Student: The target is the flagellar transcriptional regulator FlhD from Burkholderiales.

Target sequence: MHDSPLTEVQDANLRTLITIRVGLERDTVDTCRMFALDPRTAERLRTLPLDRLWALVHSIGQVSLFIARDDLGTLLDSPPSVAGALAAAHAPRPASMSAVR

Starting minibinder: MSEEFKKKVKKYIEIVLKDFSEEGKEAYKNAGFTIEELADAVEKYAKEKGITDLSSIINLILIIIIIIINA

The predicted pose of the binder on its target:
Amino acid sequence: MHDSPLTEVQDANLRTLITIRVGLERDTVDTCRMFALDPRTAERLRTLPLDRLWALVHSIGQVSLFIARDDLGTLLDSPPSVAGALAAAHAPRPASMSAVR
Amino acid sequence: MSEEFKKKVKKYIEIVLKDFSEEGKEAYKNAGFTIEELADAVEKYAKEKGITDLSSIINLILIIIIIIINA
């Protein structure tokens, strides 16, 4: 796939969205929790035709759809043995999900 | 194992295409590629890159189809 029509940022966006979509098919609630998704956004992602999803990613361009968590720097400085516990303890809250109801 | 993998890839190609817009399905039909030809391309690339997980396979299928219909 050296001839991908997407830039590296677009590829990352698309790959992540497809990962989420597959996860939503397996366990919607857990996937929404893992990615801090509100249910309405999750449903839109589940139902958008895949070629339309590609077109959206392509059109957005070189802008990440996924924002680094506030504590990423702390996690990167953490020993691997504790990083997982720290990430879980400070998991992003779905505040937008609560607000959007 | 390649025969079982290819059968799995064909299944996922059909799932992906079913999940396209009507315009996208028509574009794929007009491109003139068979499911078998597409599966061959996906299998070759997946083996070269060691891709085995579902989301990576679906991503690969989507990209290849998009390349084909825009060719």

Tutor: Every structure and binding verdict here comes from computation, not measurement.

Student: What happens with binder edits Phe20 to Tyr and Ile64 to Asn?

Tutor: The pair is predicted to be severely damaging, leaving no reliable binding pose. Phe20, in a binder loop, lies against target Leu50 and Asp51, while Ile64 in helix 4 touches target Met1. Both edits add polarity at nonpolar contacts, so either could be responsible.

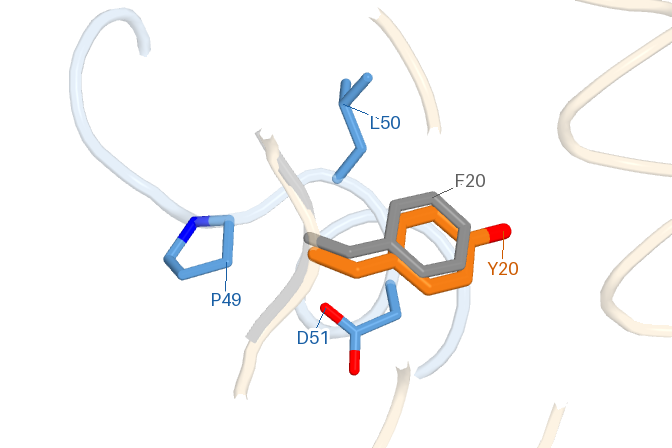
Binder Phe20 to Tyr beside target Pro49, Leu50 and Asp51, with the old side chain gray, the new one orange and target residues blue. Only one of the repeated predictions is pictured each time, with dashes for its possible hydrogen bonds; the text goes by what most predictions agree on, which may be fewer bonds.

Student: And Asp19 to Asn with Ile66 to Leu?

Tutor: This mutant is computed to be unfavorable. In helix 1, the salt bridge from position 19 to target Arg21 becomes a hydrogen bond, while the backbone hydrogen bond to target Leu50 survives. Leu66 still meets target Trp54, but binder Asn59 and Ile63 lose touch with target Ile18 and Leu6, respectively. The cause could be lost charge or altered packing.

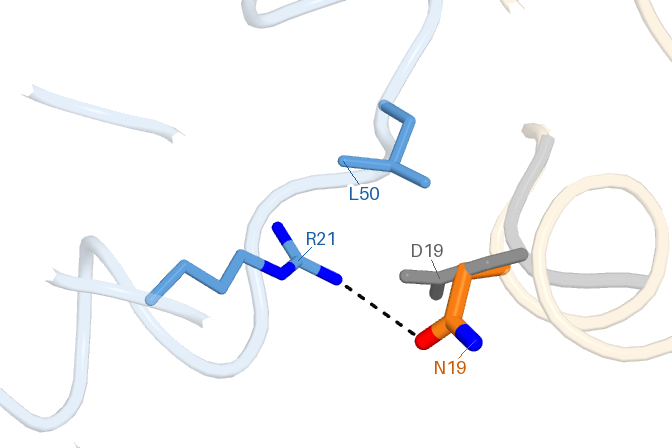
Binder Asp19 to Asn, with target Arg21 and Leu50.

Student: What about Ser55 to Phe and Ile66 to Tyr in helix 4?

Tutor: They are predicted to be strongly damaging. Phe55 gives up serine's hydrogen bond to target Thr19, and Tyr66 reaches target His58 as well as Trp54. Binder Leu54 and Leu62 lose their respective contacts with target Val22 and Leu14, suggesting that the added bulk shifts the helix.

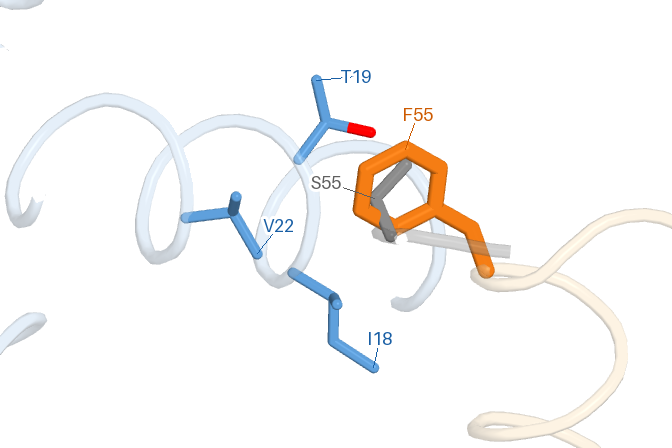
Binder Ser55 to Phe, with target Ile18, Thr19 and Val22.

Student: How do Leu54 to Glu and Ser56 to Gly fare?

Tutor: The combination is predicted to be advantageous and becomes the running best. Glu54 keeps leucine's contact with target Val22 and adds a salt bridge to target Arg26. That plausibly outweighs the hydrogen bond to target Arg15 that Gly56 cannot keep, although neither edit is tested alone.

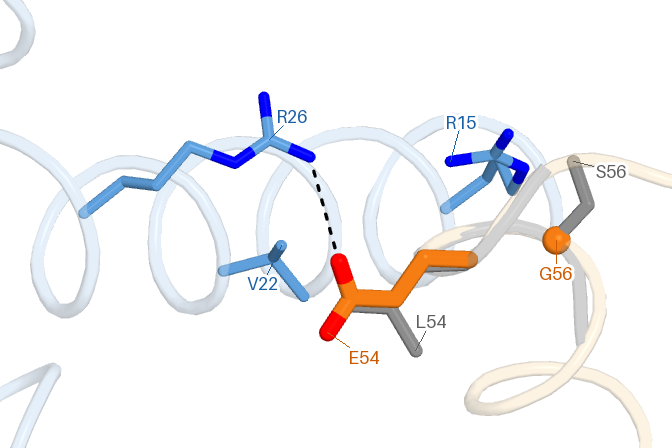
Binder Leu54 to Glu and Ser56 to Gly, with target Arg15, Val22 and Arg26.

Student: From there, what of Ser21 to Tyr and Ile63 to Leu?

Tutor: The result is computed to be highly unfavorable, with no trustworthy pose. The loop's Ser21 hydrogen-bonds to target Asp51, and Ile63 rests on target Pro5 and Leu14. Tyrosine may be too long to replace serine's close bond, but the reshaped side chain at 63 could also matter.

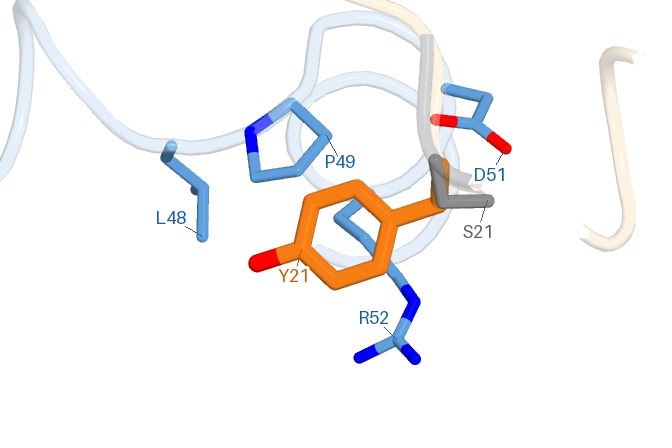
Binder Ser21 to Tyr, overlaid on the earlier pose, with target Leu48, Pro49, Asp51 and Arg52.

Student: And Phe20 to Val with Ile58 to Phe?

Tutor: These are predicted to be very damaging, and the binder has no dependable placement. Valine may fall short of target Leu50 and Asp51, while phenylalanine may crowd target Ile18, where Ile58 sits.

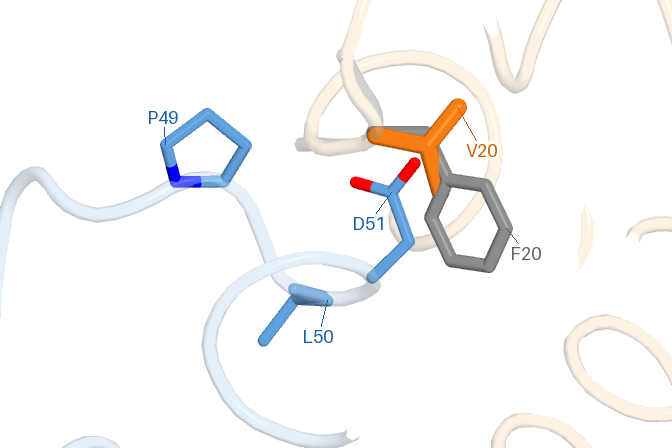
Binder Phe20 to Val, with target Pro49, Leu50 and Asp51.

Student: What about Val16 to Ile and Leu62 to Lys?

Tutor: This pair is computed to be strongly unfavorable, again without a credible pose. Val16 touches target Leu50, and Leu62 nestles among target Leu14, Leu50 and Trp54. Burying a charge in that hydrophobic patch seems likelier to hurt than adding a carbon at 16.

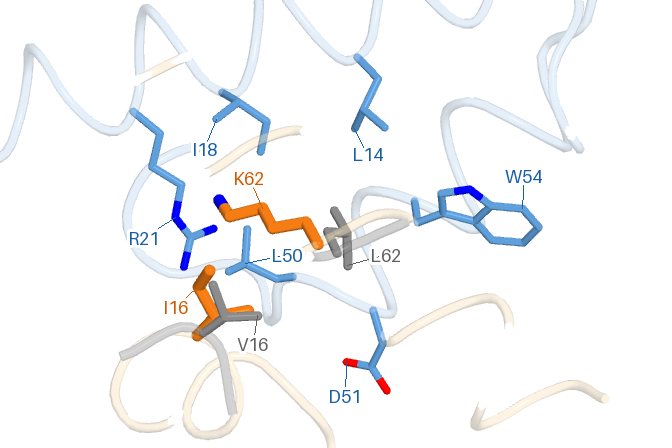
Binder Leu62 to Lys and Val16 to Ile, overlaid on the earlier pose, with target Leu14, Ile18, Arg21, Leu50, Asp51 and Trp54.

Student: Suppose Asp19 to Asn comes with Ile67 to Lys?

Tutor: That mutant is computed to be favorable, and both edits join the running best. Asn19 again hydrogen-bonds to target Arg21 and the Leu50 backbone. Ile67 rested on target Pro5, whereas Lys67 only grazes Pro5 and Asp3. Lysine may suit an exposed edge near an acid, but the contacts don't clearly explain the gain. Asn19 has now appeared in opposite outcomes, so its own effect is uncertain.

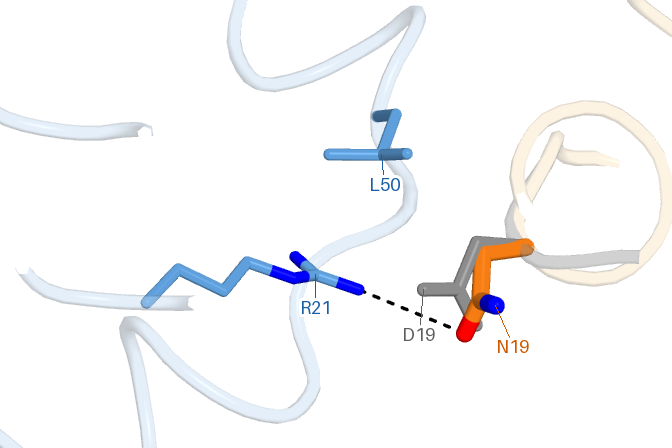
Binder Asp19 to Asn, with target Arg21 and Leu50.

Student: How about Ser55 to Ala and Ile66 to Met?

Tutor: They are predicted to be tolerated, with no real gain, so the running best stands. Ala55 loses the hydrogen bond serine now makes to target Arg15 but fits against target Ile18, Thr19 and Val22. Met66 touches target Asp51 alongside Trp54, and binder Lys67 gains a salt bridge to target Asp3. These changes may offset one another.

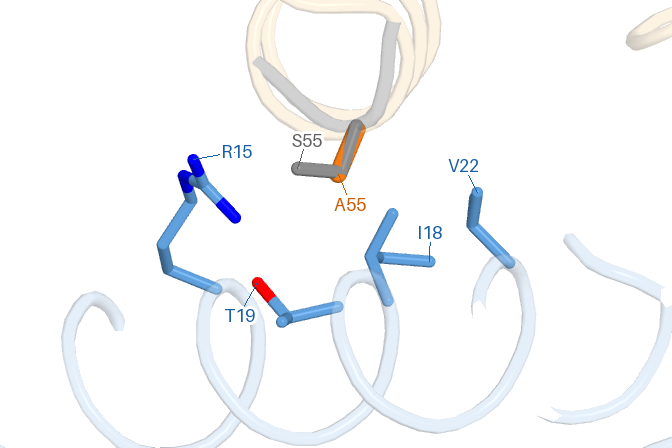
Binder Ser55 to Ala, with target Arg15, Ile18, Thr19 and Val22.

Student: And Phe20 to Met with Glu26 to Lys?

Tutor: The effect is computed to be about neutral, and neither edit is kept. Met20 retains target Asp51 but loses Leu50, and binder Leu62 slips off target Trp54. Position 26, in helix 2, makes no lasting target contact either way. A ring at 20 appears dispensable.

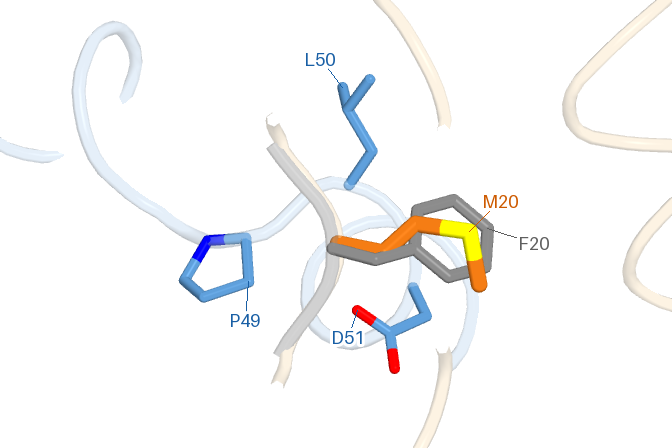
Binder Phe20 to Met, with target Pro49, Leu50 and Asp51.

Student: What do Leu62 to Phe and Ile63 to Val do?

Tutor: Together they are predicted to be severely damaging. Phe62 adds target Ile18 to leucine's partners, but Val63 hardly reaches target Leu14. Binder Glu54 also comes off target Val22, and Ile58 off Ile18, so the ring may wedge helix 4 away.

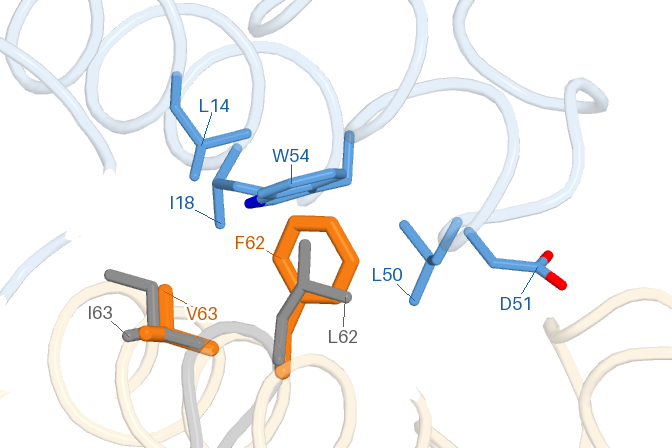
Binder Leu62 to Phe and Ile63 to Val, with target Leu14, Ile18, Leu50, Asp51 and Trp54.

Student: What of Glu54 to Ala and Ile63 to Tyr?

Tutor: This mutant is computed to be unfavorable. Tyr63 keeps target Leu14, reaches Leu6 and hydrogen-bonds to Asp11. Ala54, however, loses the salt bridge to target Arg26 and only brushes Val22, which fits the idea that glutamate helps there.

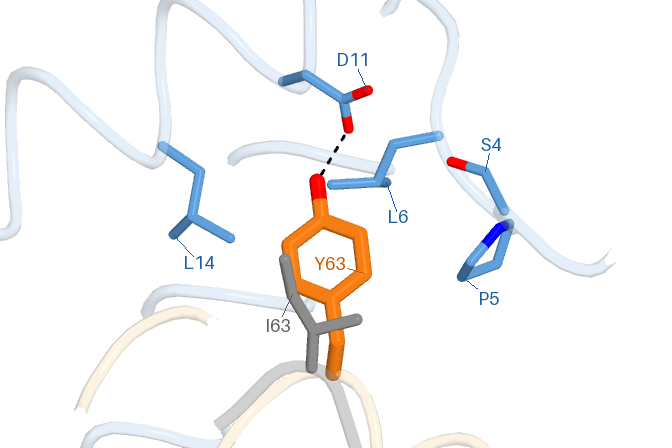
Binder Ile63 to Tyr, with target Ser4, Pro5, Leu6, Asp11 and Leu14.

Student: And Ser55 to Leu with Leu62 to Phe?

Tutor: The pairing is predicted to be heavily damaging. Leu55 cannot hydrogen-bond to target Arg15, and Phe62 again reaches target Ile18. Binder Asp53 loses its salt bridge to Arg15, while Val16 and Glu54 part from target Leu50 and Val22, respectively. Both Phe62 mutants do badly, pointing to crowding, though Leu55 may contribute.

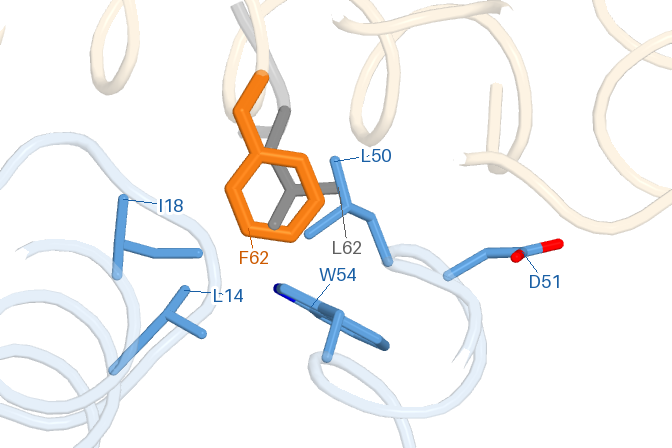
Binder Leu62 to Phe, with target Leu14, Ile18, Leu50, Asp51 and Trp54.

Student: How do Phe20 to Arg and Leu62 to Val fare?

Tutor: They are computed to be very unfavorable, and no convincing pose emerges. Arginine brings charge beside target Leu50, and valine may underfill the patch formed by target Leu14, Leu50 and Trp54. Their effects cannot be separated.

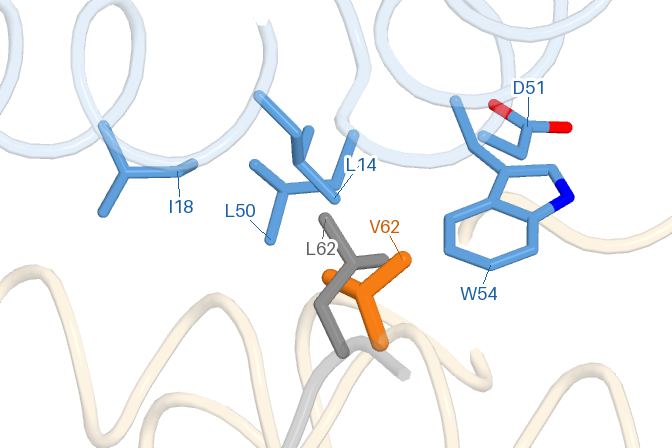
Binder Leu62 to Val, with target Leu14, Ile18, Leu50, Asp51 and Trp54.

Student: What about Ser21 to Tyr and Glu23 to Tyr?

Tutor: The two are predicted to be strongly damaging. Tyr21 lies against target Pro49 and Arg52 and keeps the backbone bond to Asp51, but serine's other hydrogen bonds to Asp51 and Arg52 vanish. Tyr23, in helix 2, loses glutamate's salt bridge to Arg52 and finds no stable partner. Packing seems a poor substitute for these polar links.

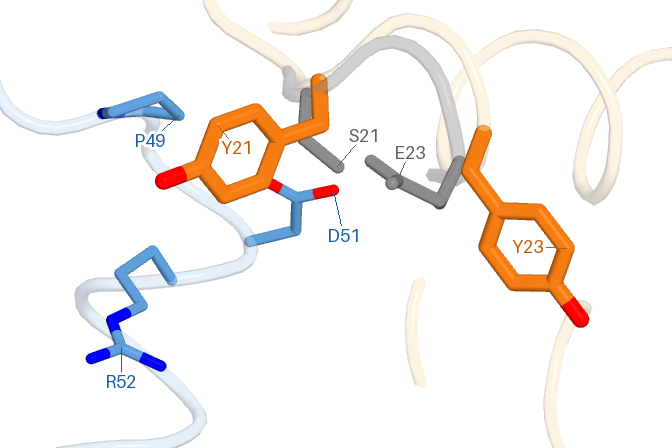
Binder Ser21 to Tyr and Glu23 to Tyr, with target Pro49, Asp51 and Arg52.

Student: And Ser21 to Thr with Ser55 to Ala?

Tutor: This combination is predicted to be tolerated, leaving the running best unchanged. Threonine keeps a small hydroxyl side chain and the bonds to target Asp51, while packing against Arg52 instead of hydrogen-bonding to it. Ala55 again sits against target Ile18, Thr19 and Val22, suggesting that size matters more there than a hydroxyl.

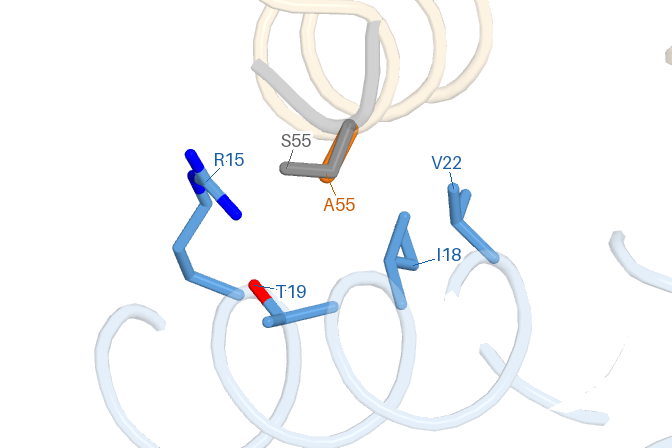
Binder Ser55 to Ala, with target Arg15, Ile18, Thr19 and Val22.

Student: What happens with Glu23 to Arg and Leu62 to Pro?

Tutor: The mutant is computed to be highly unfavorable and has no reliable pose. Arg23 probably repels target Arg52, glutamate's former partner, and proline probably distorts helix 4 where it meets target Leu14, Leu50 and Trp54.

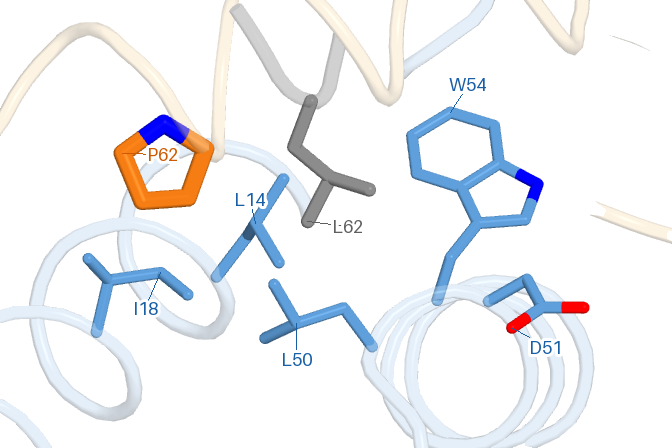
Binder Leu62 to Pro, with target Leu14, Ile18, Leu50, Asp51 and Trp54.

Student: Which design is best overall?

Tutor: The one carrying Asp19 to Asn, Leu54 to Glu, Ser56 to Gly and Ile67 to Lys. It is predicted to be far better than the start, with a confidently modelled interface.

Final sequence: MSEEFKKKVKKYIEIVLKNFSEEGKEAYKNAGFTIEELADAVEKYAKEKGITDESGIINLILIIIIKIINA

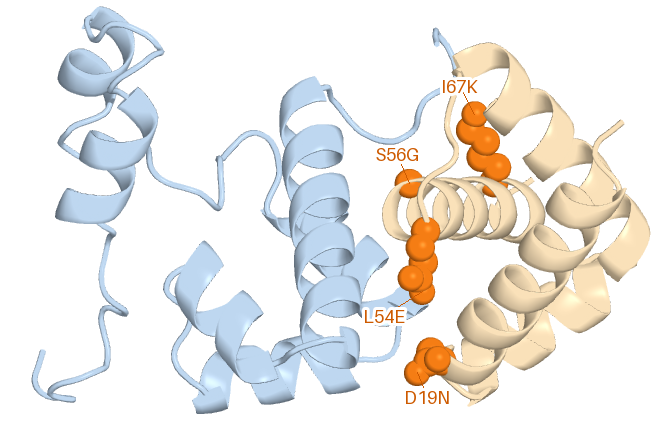
The whole final complex, with the target pale blue, the binder pale orange and side chains that differ from the start as orange spheres.

Student: So what does this target want from a binder?

Tutor: The predictions favor a snug hydrophobic center: binder Leu62 against target Leu14, Leu50 and Trp54, flanked by Ile58, Ile63 and Ile66, with Val16 and Phe20 covering Leu50. Methionine appears acceptable at 20 or 66.

Around that center, they favor acids at binder positions 23, 53 and 54, facing target Arg52, Arg15 and Arg26, respectively. Binder Asn19 bonds to target Arg21 and the Leu50 backbone, position 21 suits serine or threonine beside target Asp51, and position 55 suits serine or alanine.

The edits all come in pairs, so individual blame is tentative, but the predictions argue against bulk at 21 or 55, losing the acid at 23 or 54, and replacing Leu62 with anything larger, smaller, charged or helix-breaking.